Scientist: The target is a glutaredoxin domain-containing protein from Micrococcales: MTPPTTMLDIPRTAHAEPEITIYGPEQCPNCEKAMGLFDRNKIAYTKITIEPGDKDHRYITEELGYTAAPVIVLTFTSGANPHTVHWGGHRMDMLMATKSLVANIRAAAEAETADEAVPVSA

The starting design is a 76-residue minibinder: LSLAFKLFLKKKFRREWRKFLKSFLEEAREMYKDGEEKEEFKRFLKELQKNFFREELRDNGVSESDYEDLRKFIFN

Backbone model:
């Protein structure tokens, strides 16, 4: 039995922003909450609208084991070992952890470009 | 642990916790602004914003376990 996903499963930094996939039916208020948070923070994602029995519905229910939308999958492709972090249902804690991760990645990238581009006054 | 070090830890943690809580509340406010839970959540937001410095986080609905997870997430 797989232990429940927690905020600690999301890394605090990464080389690149994860790919974000949101699975849910067309009428999904909790999907709209997740997408709204990502939109407000300019975080890119792919929404996959599922219908009962289609391949994406089977993926999240049979392979990932979730029964409640949205099902969100973060895919980390940079580094030596690609992996995913995923959860089902409305998880405000996981959304905030994702936001914090993306913010940390962007802040690190800005610090690197600032160091390379020596500020010139005047 | 010296008194100065303990005070430094409390000050740094409090600032990061306030920052996270503020961000959380801002997102939750947008998330629930038109929902059925709007008025109940508004009361919750007011309680959380009220006394970050003087109250235990568990008194504002954050368990000890959640507090430790959040602290580790912020500082690690």
């Amino acid at each position: 039995m797989t232990p429940p996903t927690t905020m600690l499963d999301i890394p605090r930094t990464a080389h690149a922003e994860p790919e974000i996939t949101i699975y849910g039916p067309e009428q999904c208020p909790n999907c709209e909450k997740a997408m709204g948070l990502f939109d407000r923070n300019k975080i890119a994602y792919t929404k996959i609208t599922i219908e009962p029995g289609d391949k994406d519905h089977r993926y999240i229910t049979e392979e990932l084991g979730y029964t409640a939308a949205p099902v969100i999958v973060l895919t980390f492709t940079s580094g030596a070992n690609p992996h995913t972090v995923h959860w089902g249902g409305h998880r405000m804690d996981m959304l905030m952890a994702t936001k914090s991760l993306v913010a940390n990645i962007r802040a690190a990238a800005e610090a690197e470009t600032a160091d390379e581009a020596v500020p010139v006054s005047a | 642990l010296s008194l100065a070090f303990k005070l430094f830890l409390k000050k740094k943690f409090r600032r990061e916790w306030r920052k996270f809580l503020k961000s959380f509340l801002e997102e939750a406010r947008e998330m629930y602004k038109d929902g059925e839970e709007k008025e109940e959540f508004k009361r919750f937001l007011k309680e959380l914003q009220k006394n970050f410095f003087r109250e235990e986080l568990r008194d504002n609905g954050v368990s000890e376990s959640d507090y430790e997870d959040l602290r580790k997430f912020i500082f690690n």

Where do they meet?

Colleague: All structures and binding effects here are computed, with nothing measured. On the binder's first helix, Phe20, Phe24 and Met31 cover a nonpolar target patch that includes Leu37, Met92 and Met96. Binder Glu27 pairs with target Arg40 and Lys99, and binder Tyr32, in the following loop, reaches target Lys33 and His90.

Scientist: The first trial is N76F, at the binder's loop end, where Asn76 has no stable target contact. Is that a stronger binder, a weaker binder, or no change?

Colleague: Essentially no predicted change. Phe76 finds no lasting partner either, though the pose shifts and binder Phe20 leaves target Met7. The start remains the incumbent, the best design so far and the basis for the next trial.

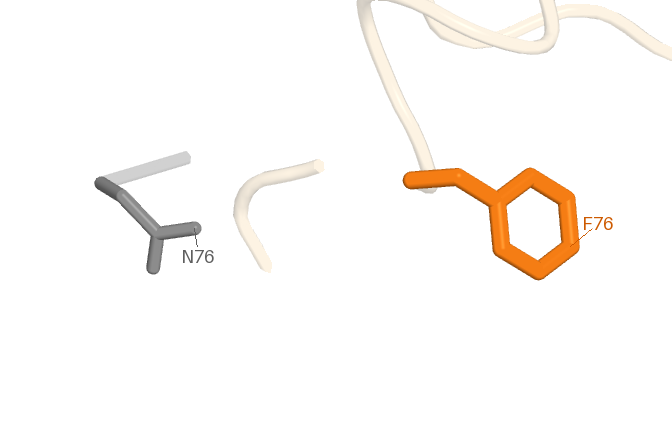
N76F, with the old binder overlaid on the new pose, the old side chain gray and the new orange; target residues, otherwise blue, are too distant to appear. Only one of the repeated predictions is pictured each time, with dashes for its possible hydrogen bonds; the text goes by what most predictions agree on, which may be fewer bonds.

Scientist: Phe44, on the binder's second helix, has no consistent target contact. Is binding diminished in the F44Q variant?

Colleague: No, it is predicted to be greatly enhanced, and this becomes the incumbent. Gln44 lies against target His90 and Met92 and hydrogen-bonds to their backbone. The pose shifts, bringing binder Glu40 to target His90, and binder Leu48 and Asn51 to target Asp93. The amide probably anchors this helix through bonds a phenyl ring cannot make.

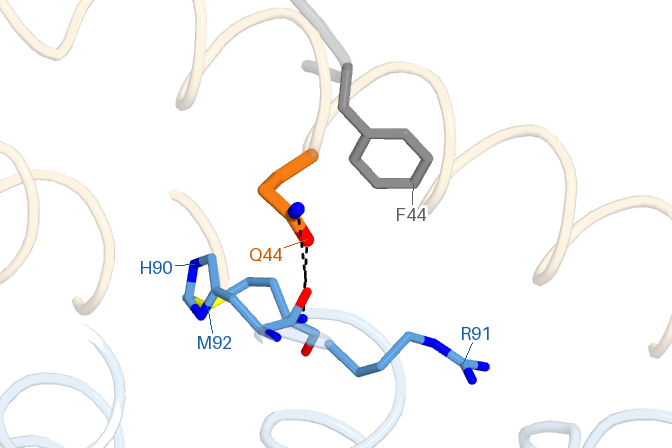
F44Q beside target His90, Arg91 and Met92, with the old binder overlaid on the new pose.

Scientist: Q44E changes that backbone-bonding glutamine, and F52N replaces a second-helix residue grazing target Met7. Would binding suffer with both?

Colleague: Yes, severely in the prediction, so the incumbent stays. Neither new residue holds a contact, the pose moves, and the contacts just gained by binder Glu40, Leu48 and Asn51 vanish. Glutamate lacks glutamine's hydrogen-bond donor, a plausible cause, though F52N may contribute.

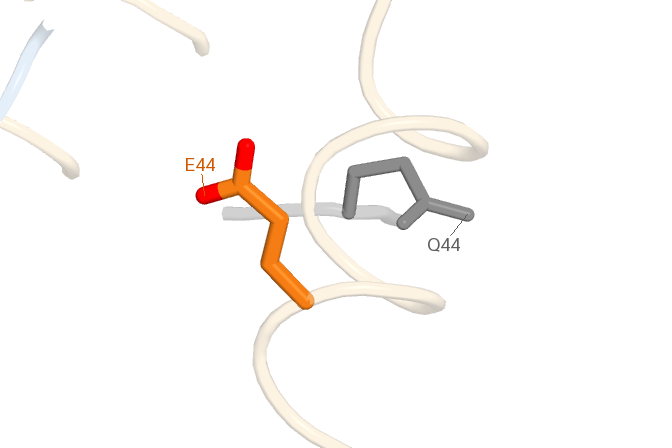
Q44E, with the old binder overlaid on the new pose and no target residue near enough to draw.

Scientist: Next come E30Y and E55V. Binder Glu30, on the first helix, rests against target Arg40; Glu55, on the second, touches target Leu8 and hydrogen-bonds to Thr6. Stronger, weaker or unchanged?

Colleague: Stronger, as modelled, and both carry forward. Tyr30 still meets Arg40, Val55 nestles among target Met7, Leu8 and Arg12, and binder Arg58 gains a hydrogen bond to Leu8's backbone. Valine probably suits that largely greasy patch better than a carboxylate does, but the two edits cannot be credited separately.

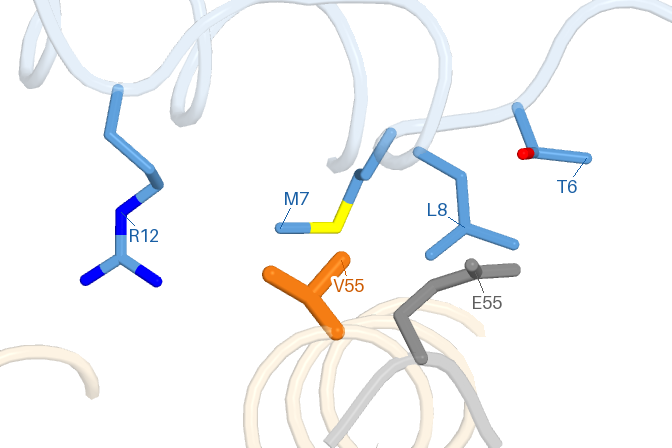
E55V with target Thr6, Met7, Leu8 and Arg12.

Scientist: Binder Glu27 forms salt bridges with target Arg40 and Lys99, hydrogen-bonds to Asn41 and touches Leu37 and Met96. Is binding diminished by E27K?

Colleague: Yes, predicted binding falls sharply, and the edit is dropped. No reliable pose emerges, so new contacts are unknown. Lysine presumably trades two charge attractions for repulsion.

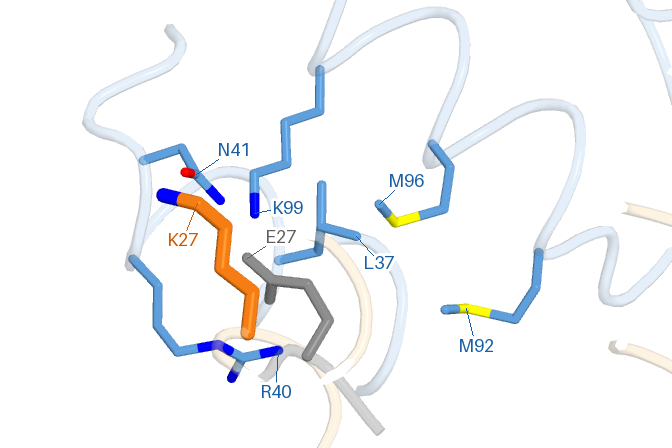
E27K superimposed on the earlier pose, with target Leu37, Arg40, Asn41, Met92, Met96 and Lys99.

Scientist: On the binder's second helix, Glu40 leans on target His90, while Asn51 touches target Met7 and hydrogen-bonds to Asp93. If E40Y and N51S were made, would binding suffer?

Colleague: Yes, it is expected to, so neither is kept. Tyr40 loses His90, and Ser51 retains only Met7. Binder Gln44 also lets go of His90, and binder Glu37 loses its salt bridge to target Lys33. The polar network seems to loosen, though this trial cannot say which edit is responsible.

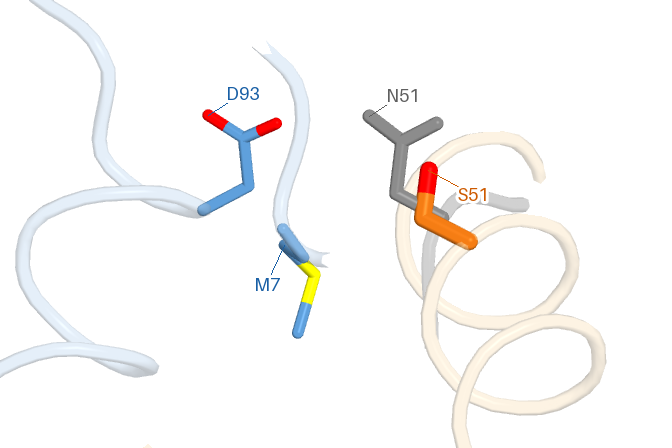
N51S with target Met7 and Asp93.

Scientist: Binder Phe20 contacts target Met7 and Met96; Arg58, on the second helix, touches target Leu8 and bonds to its backbone. How would you sort F20M with R58W: stronger, weaker or no change?

Colleague: A stronger binder by prediction, and the new incumbent. Met20 keeps only Met96, and Trp58 lies against Leu8 without the hydrogen bond. Binder Leu48 gains Met7, while binder Glu27 leaves Met96. A flexible methionine and a broad ring may fit these nonpolar surfaces better, but the contacts alone don't explain the gain.

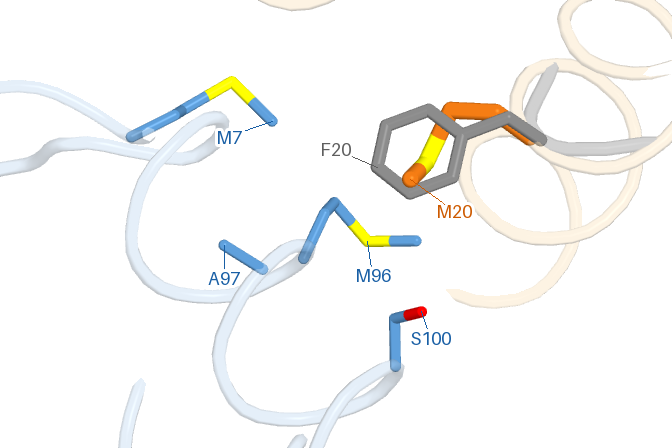
F20M with target Met7, Met96, Ala97 and Ser100.

Scientist: Now take N51S alone, with Asn51 still meeting target Met7 and Asp93. Is binding diminished?

Colleague: No, computed binding is about the same, and the incumbent keeps Asn51. This time Ser51 touches both residues and hydrogen-bonds to Asp93, so a hydroxyl can apparently stand in for the amide. That casts suspicion on E40Y in the earlier pair, although the background now differs.

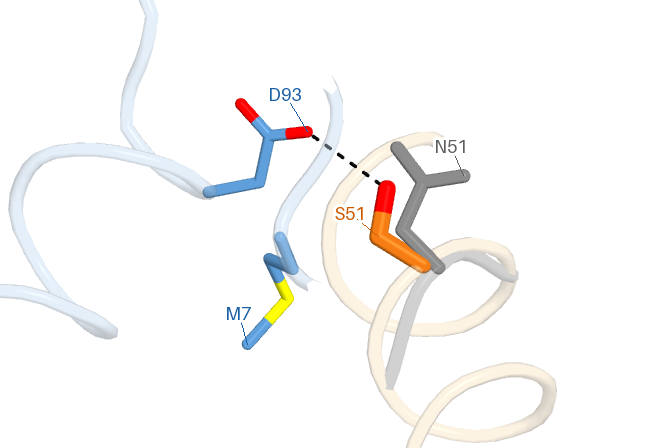
N51S beside target Met7 and Asp93.

Scientist: Would binding suffer with E40T, replacing the binder glutamate that rests on target His90?

Colleague: No, it is predicted to hold steady, and the incumbent stands. Thr40 only brushes His90, while binder Tyr32 gains packing against it. Close contact from binder position 40 seems dispensable.

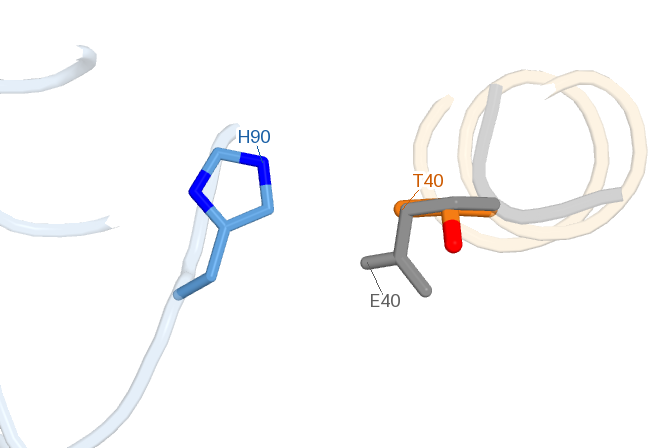
E40T with target His90.

Scientist: E27R replaces the binder glutamate held among target Leu37, Arg40, Asn41 and Lys99. Stronger, weaker or unchanged?

Colleague: Far weaker in the prediction, with no trustworthy pose, so Glu27 stays. Arginine offers hydrogen bonds, but like lysine it probably puts positive charge between two positive target residues.

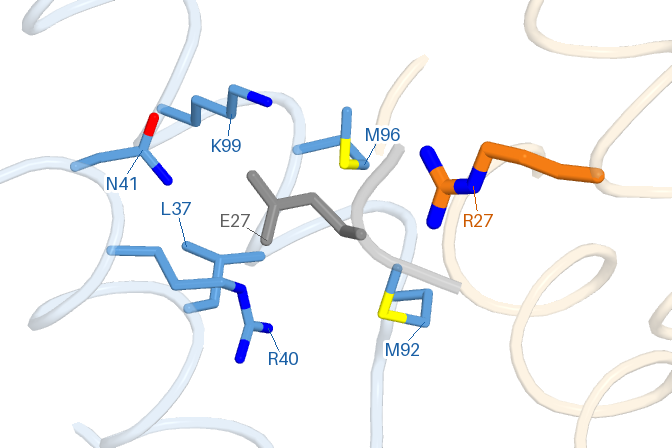
E27R superimposed on the earlier pose, with target Leu37, Arg40, Asn41, Met92, Met96 and Lys99.

Scientist: Suppose E27K, at that same salt-bridging position, comes with L48Y. Binder Leu48, on the second helix, sits against target Met7, Asp93 and Met96. Is binding diminished?

Colleague: Yes, heavily, as modelled, and both are discarded. The binder cannot be placed with confidence. E27K was already very damaging alone, so we learn little about Tyr48 except that it brings no rescue.

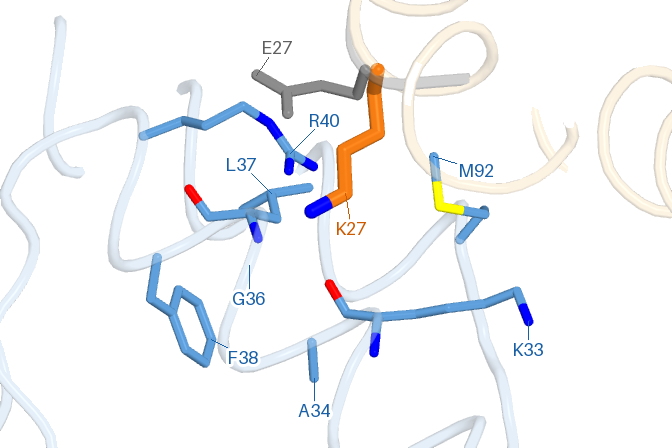
E27K superimposed on the earlier pose, with target Lys33, Ala34, Gly36, Leu37, Phe38, Arg40 and Met92.

Scientist: Ser23, on the binder's first helix, hydrogen-bonds to target Lys99, and Asp59, on the second, forms a salt bridge with target Arg12. Would binding suffer under S23D and D59E?

Colleague: Yes, predicted binding weakens, so the incumbent remains. Asp23 forms a salt bridge with Lys99 and touches target Met96, while Glu59 still pairs with Arg12, joined by binder Glu56. However, binder Leu48 loses Met96 and binder Val55 loses Arg12. Perhaps the extra charge pairs, which cost water contacts to form, do not repay the lost packing.

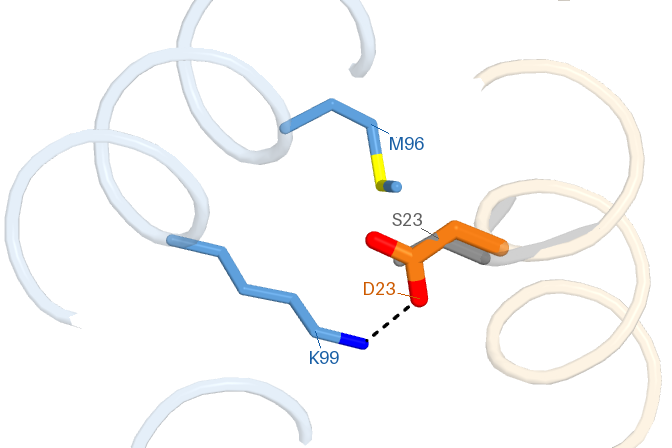
S23D with target Met96 and Lys99.

Scientist: E27Y replaces the partner of target Arg40 and Lys99, and V55T alters the valine against target Met7, Leu8 and Arg12. Which bin does the pair fall in: stronger, weaker or no change?

Colleague: A much weaker predicted binder, and neither edit survives. Without a dependable pose, I can only infer why. Tyrosine removes the negative charge and adds bulk, while threonine brings a hydroxyl to a mostly nonpolar patch. Either could contribute.

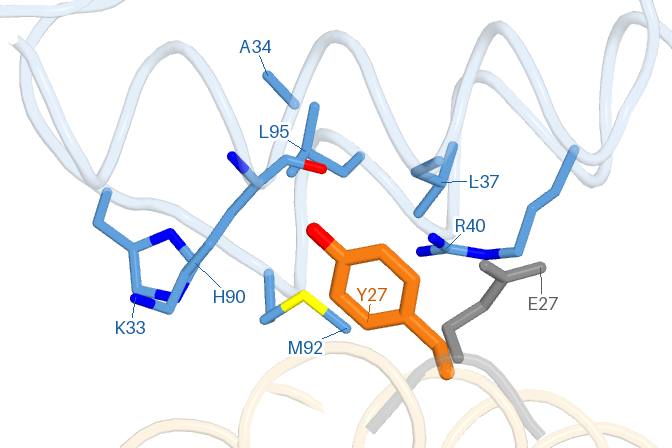
E27Y superimposed on the earlier pose, with target Lys33, Ala34, Leu37, Arg40, His90, Met92 and Leu95.

Scientist: E27R with D59N changes the acids paired with target Arg40 and Lys99 and with target Arg12, respectively. Is binding diminished?

Colleague: Yes, the computed loss is large, and the incumbent is unchanged. Again no convincing pose appears. E27R alone could account for that, so the value of binder Asp59's charge remains unresolved.

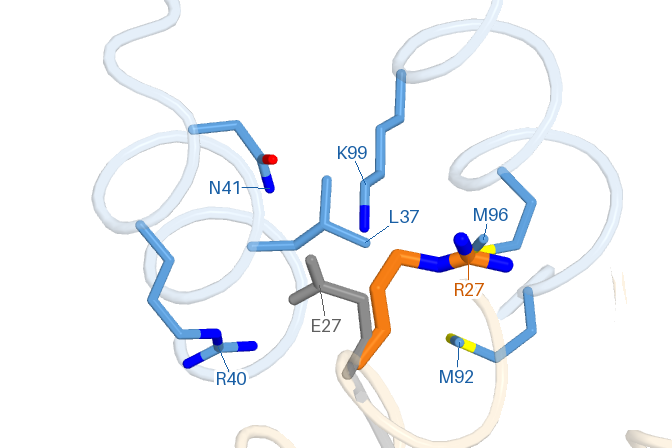
E27R superimposed on the earlier pose, near target Leu37, Arg40, Asn41, Met92, Met96 and Lys99.

Scientist: Binder Glu56, on the second helix, and Ser63, in a loop, make no lasting target contact. If E56Q and S63K were made, would binding suffer?

Colleague: No, it is expected to stay roughly level, and the edits are not adopted. Neither new residue engages the target, though binder Glu27 regains target Met96. Making the binder more positive seems tolerable away from the interface, suggesting that the trouble at position 27 is local.

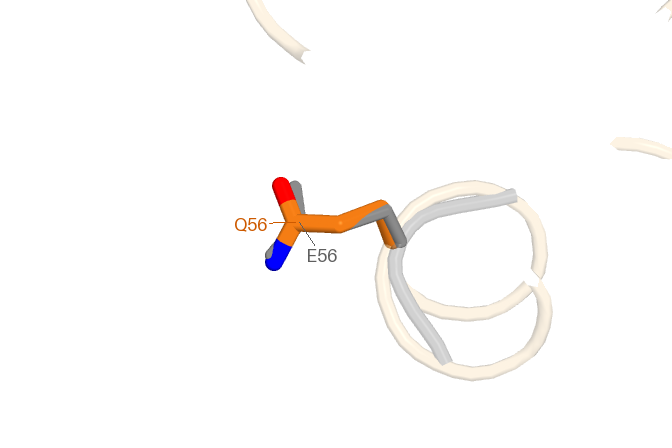
E56Q, with no target residue close enough to show.

Scientist: Binder Tyr32 touches target Lys33 and hydrogen-bonds to His90, while binder Asn51 touches target Met7 and bonds to Asp93. Is Y32Q with N51L stronger, weaker or unchanged?

Colleague: Far weaker, by prediction, so both are left behind. Gln32 has no stable partner, and Leu51 merely grazes target Leu8. The pose shifts, and despite some new contacts, binder Met31 loses target Lys33 and Leu37, and binder Glu40 loses His90. Leucine's side chain cannot hydrogen-bond as asparagine and serine do, but losing the tyrosine may matter as much.

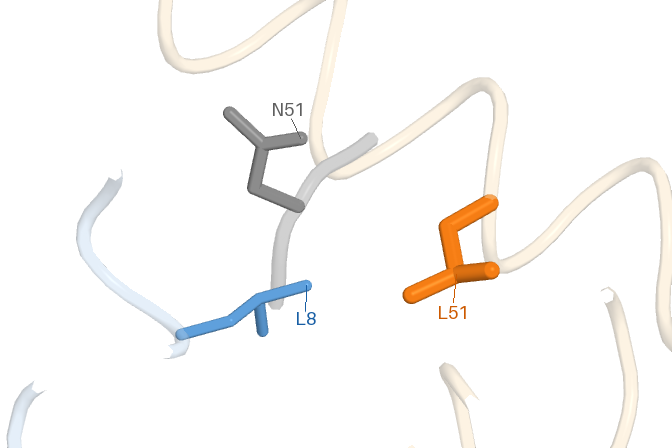
N51L near target Leu8, with the old binder overlaid on the new pose.

Scientist: Which design comes out best overall?

Colleague: The incumbent carrying F20M, E30Y, F44Q, E55V and R58W. It is predicted to bind far better than the start, with a confidently modelled interface. Its sequence is: LSLAFKLFLKKKFRREWRKMLKSFLEEARYMYKDGEEKEEFKRQLKELQKNFFRVELWDNGVSESDYEDLRKFIFN

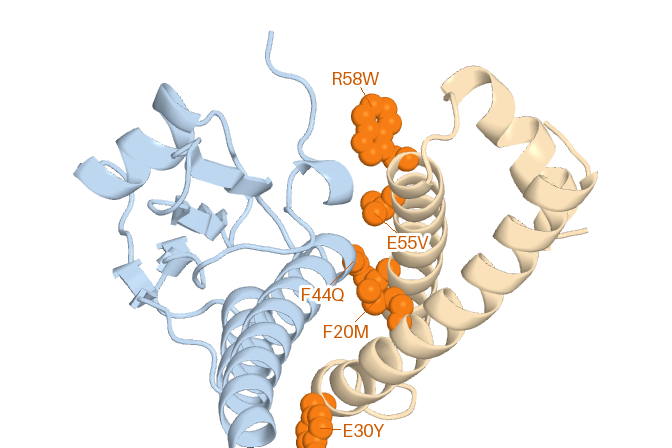
The final complex, with the target pale blue, the binder pale orange and side chains that differ from the start as orange spheres.

Scientist: So what does this target want from a binder?

Colleague: The predictions most clearly favor two polar anchors on the binder: Glu27, between target Arg40 and Lys99, and Gln44, whose neutral amide bonds to the backbone of target His90 and Met92.

Around those, they favor nonpolar packing. Binder Met20, Phe24, Met31 and Leu48 cover the target's methionine-rich surface, Val55 and Trp58 meet target Leu8, and Tyr30 lies against target Arg40. Binder Tyr32 bonds to target His90, and a small hydrogen-bond donor at binder position 51, asparagine or serine, suits target Asp93. Most of these assignments rest on contacts or paired edits, so they are less certain.

Above all, the predictions argue against positive charge at binder position 27. More tentatively, they discourage an acid at 44, giving up the hydrogen bonds at 32 and 51 together, and adding salt bridges at the expense of packing.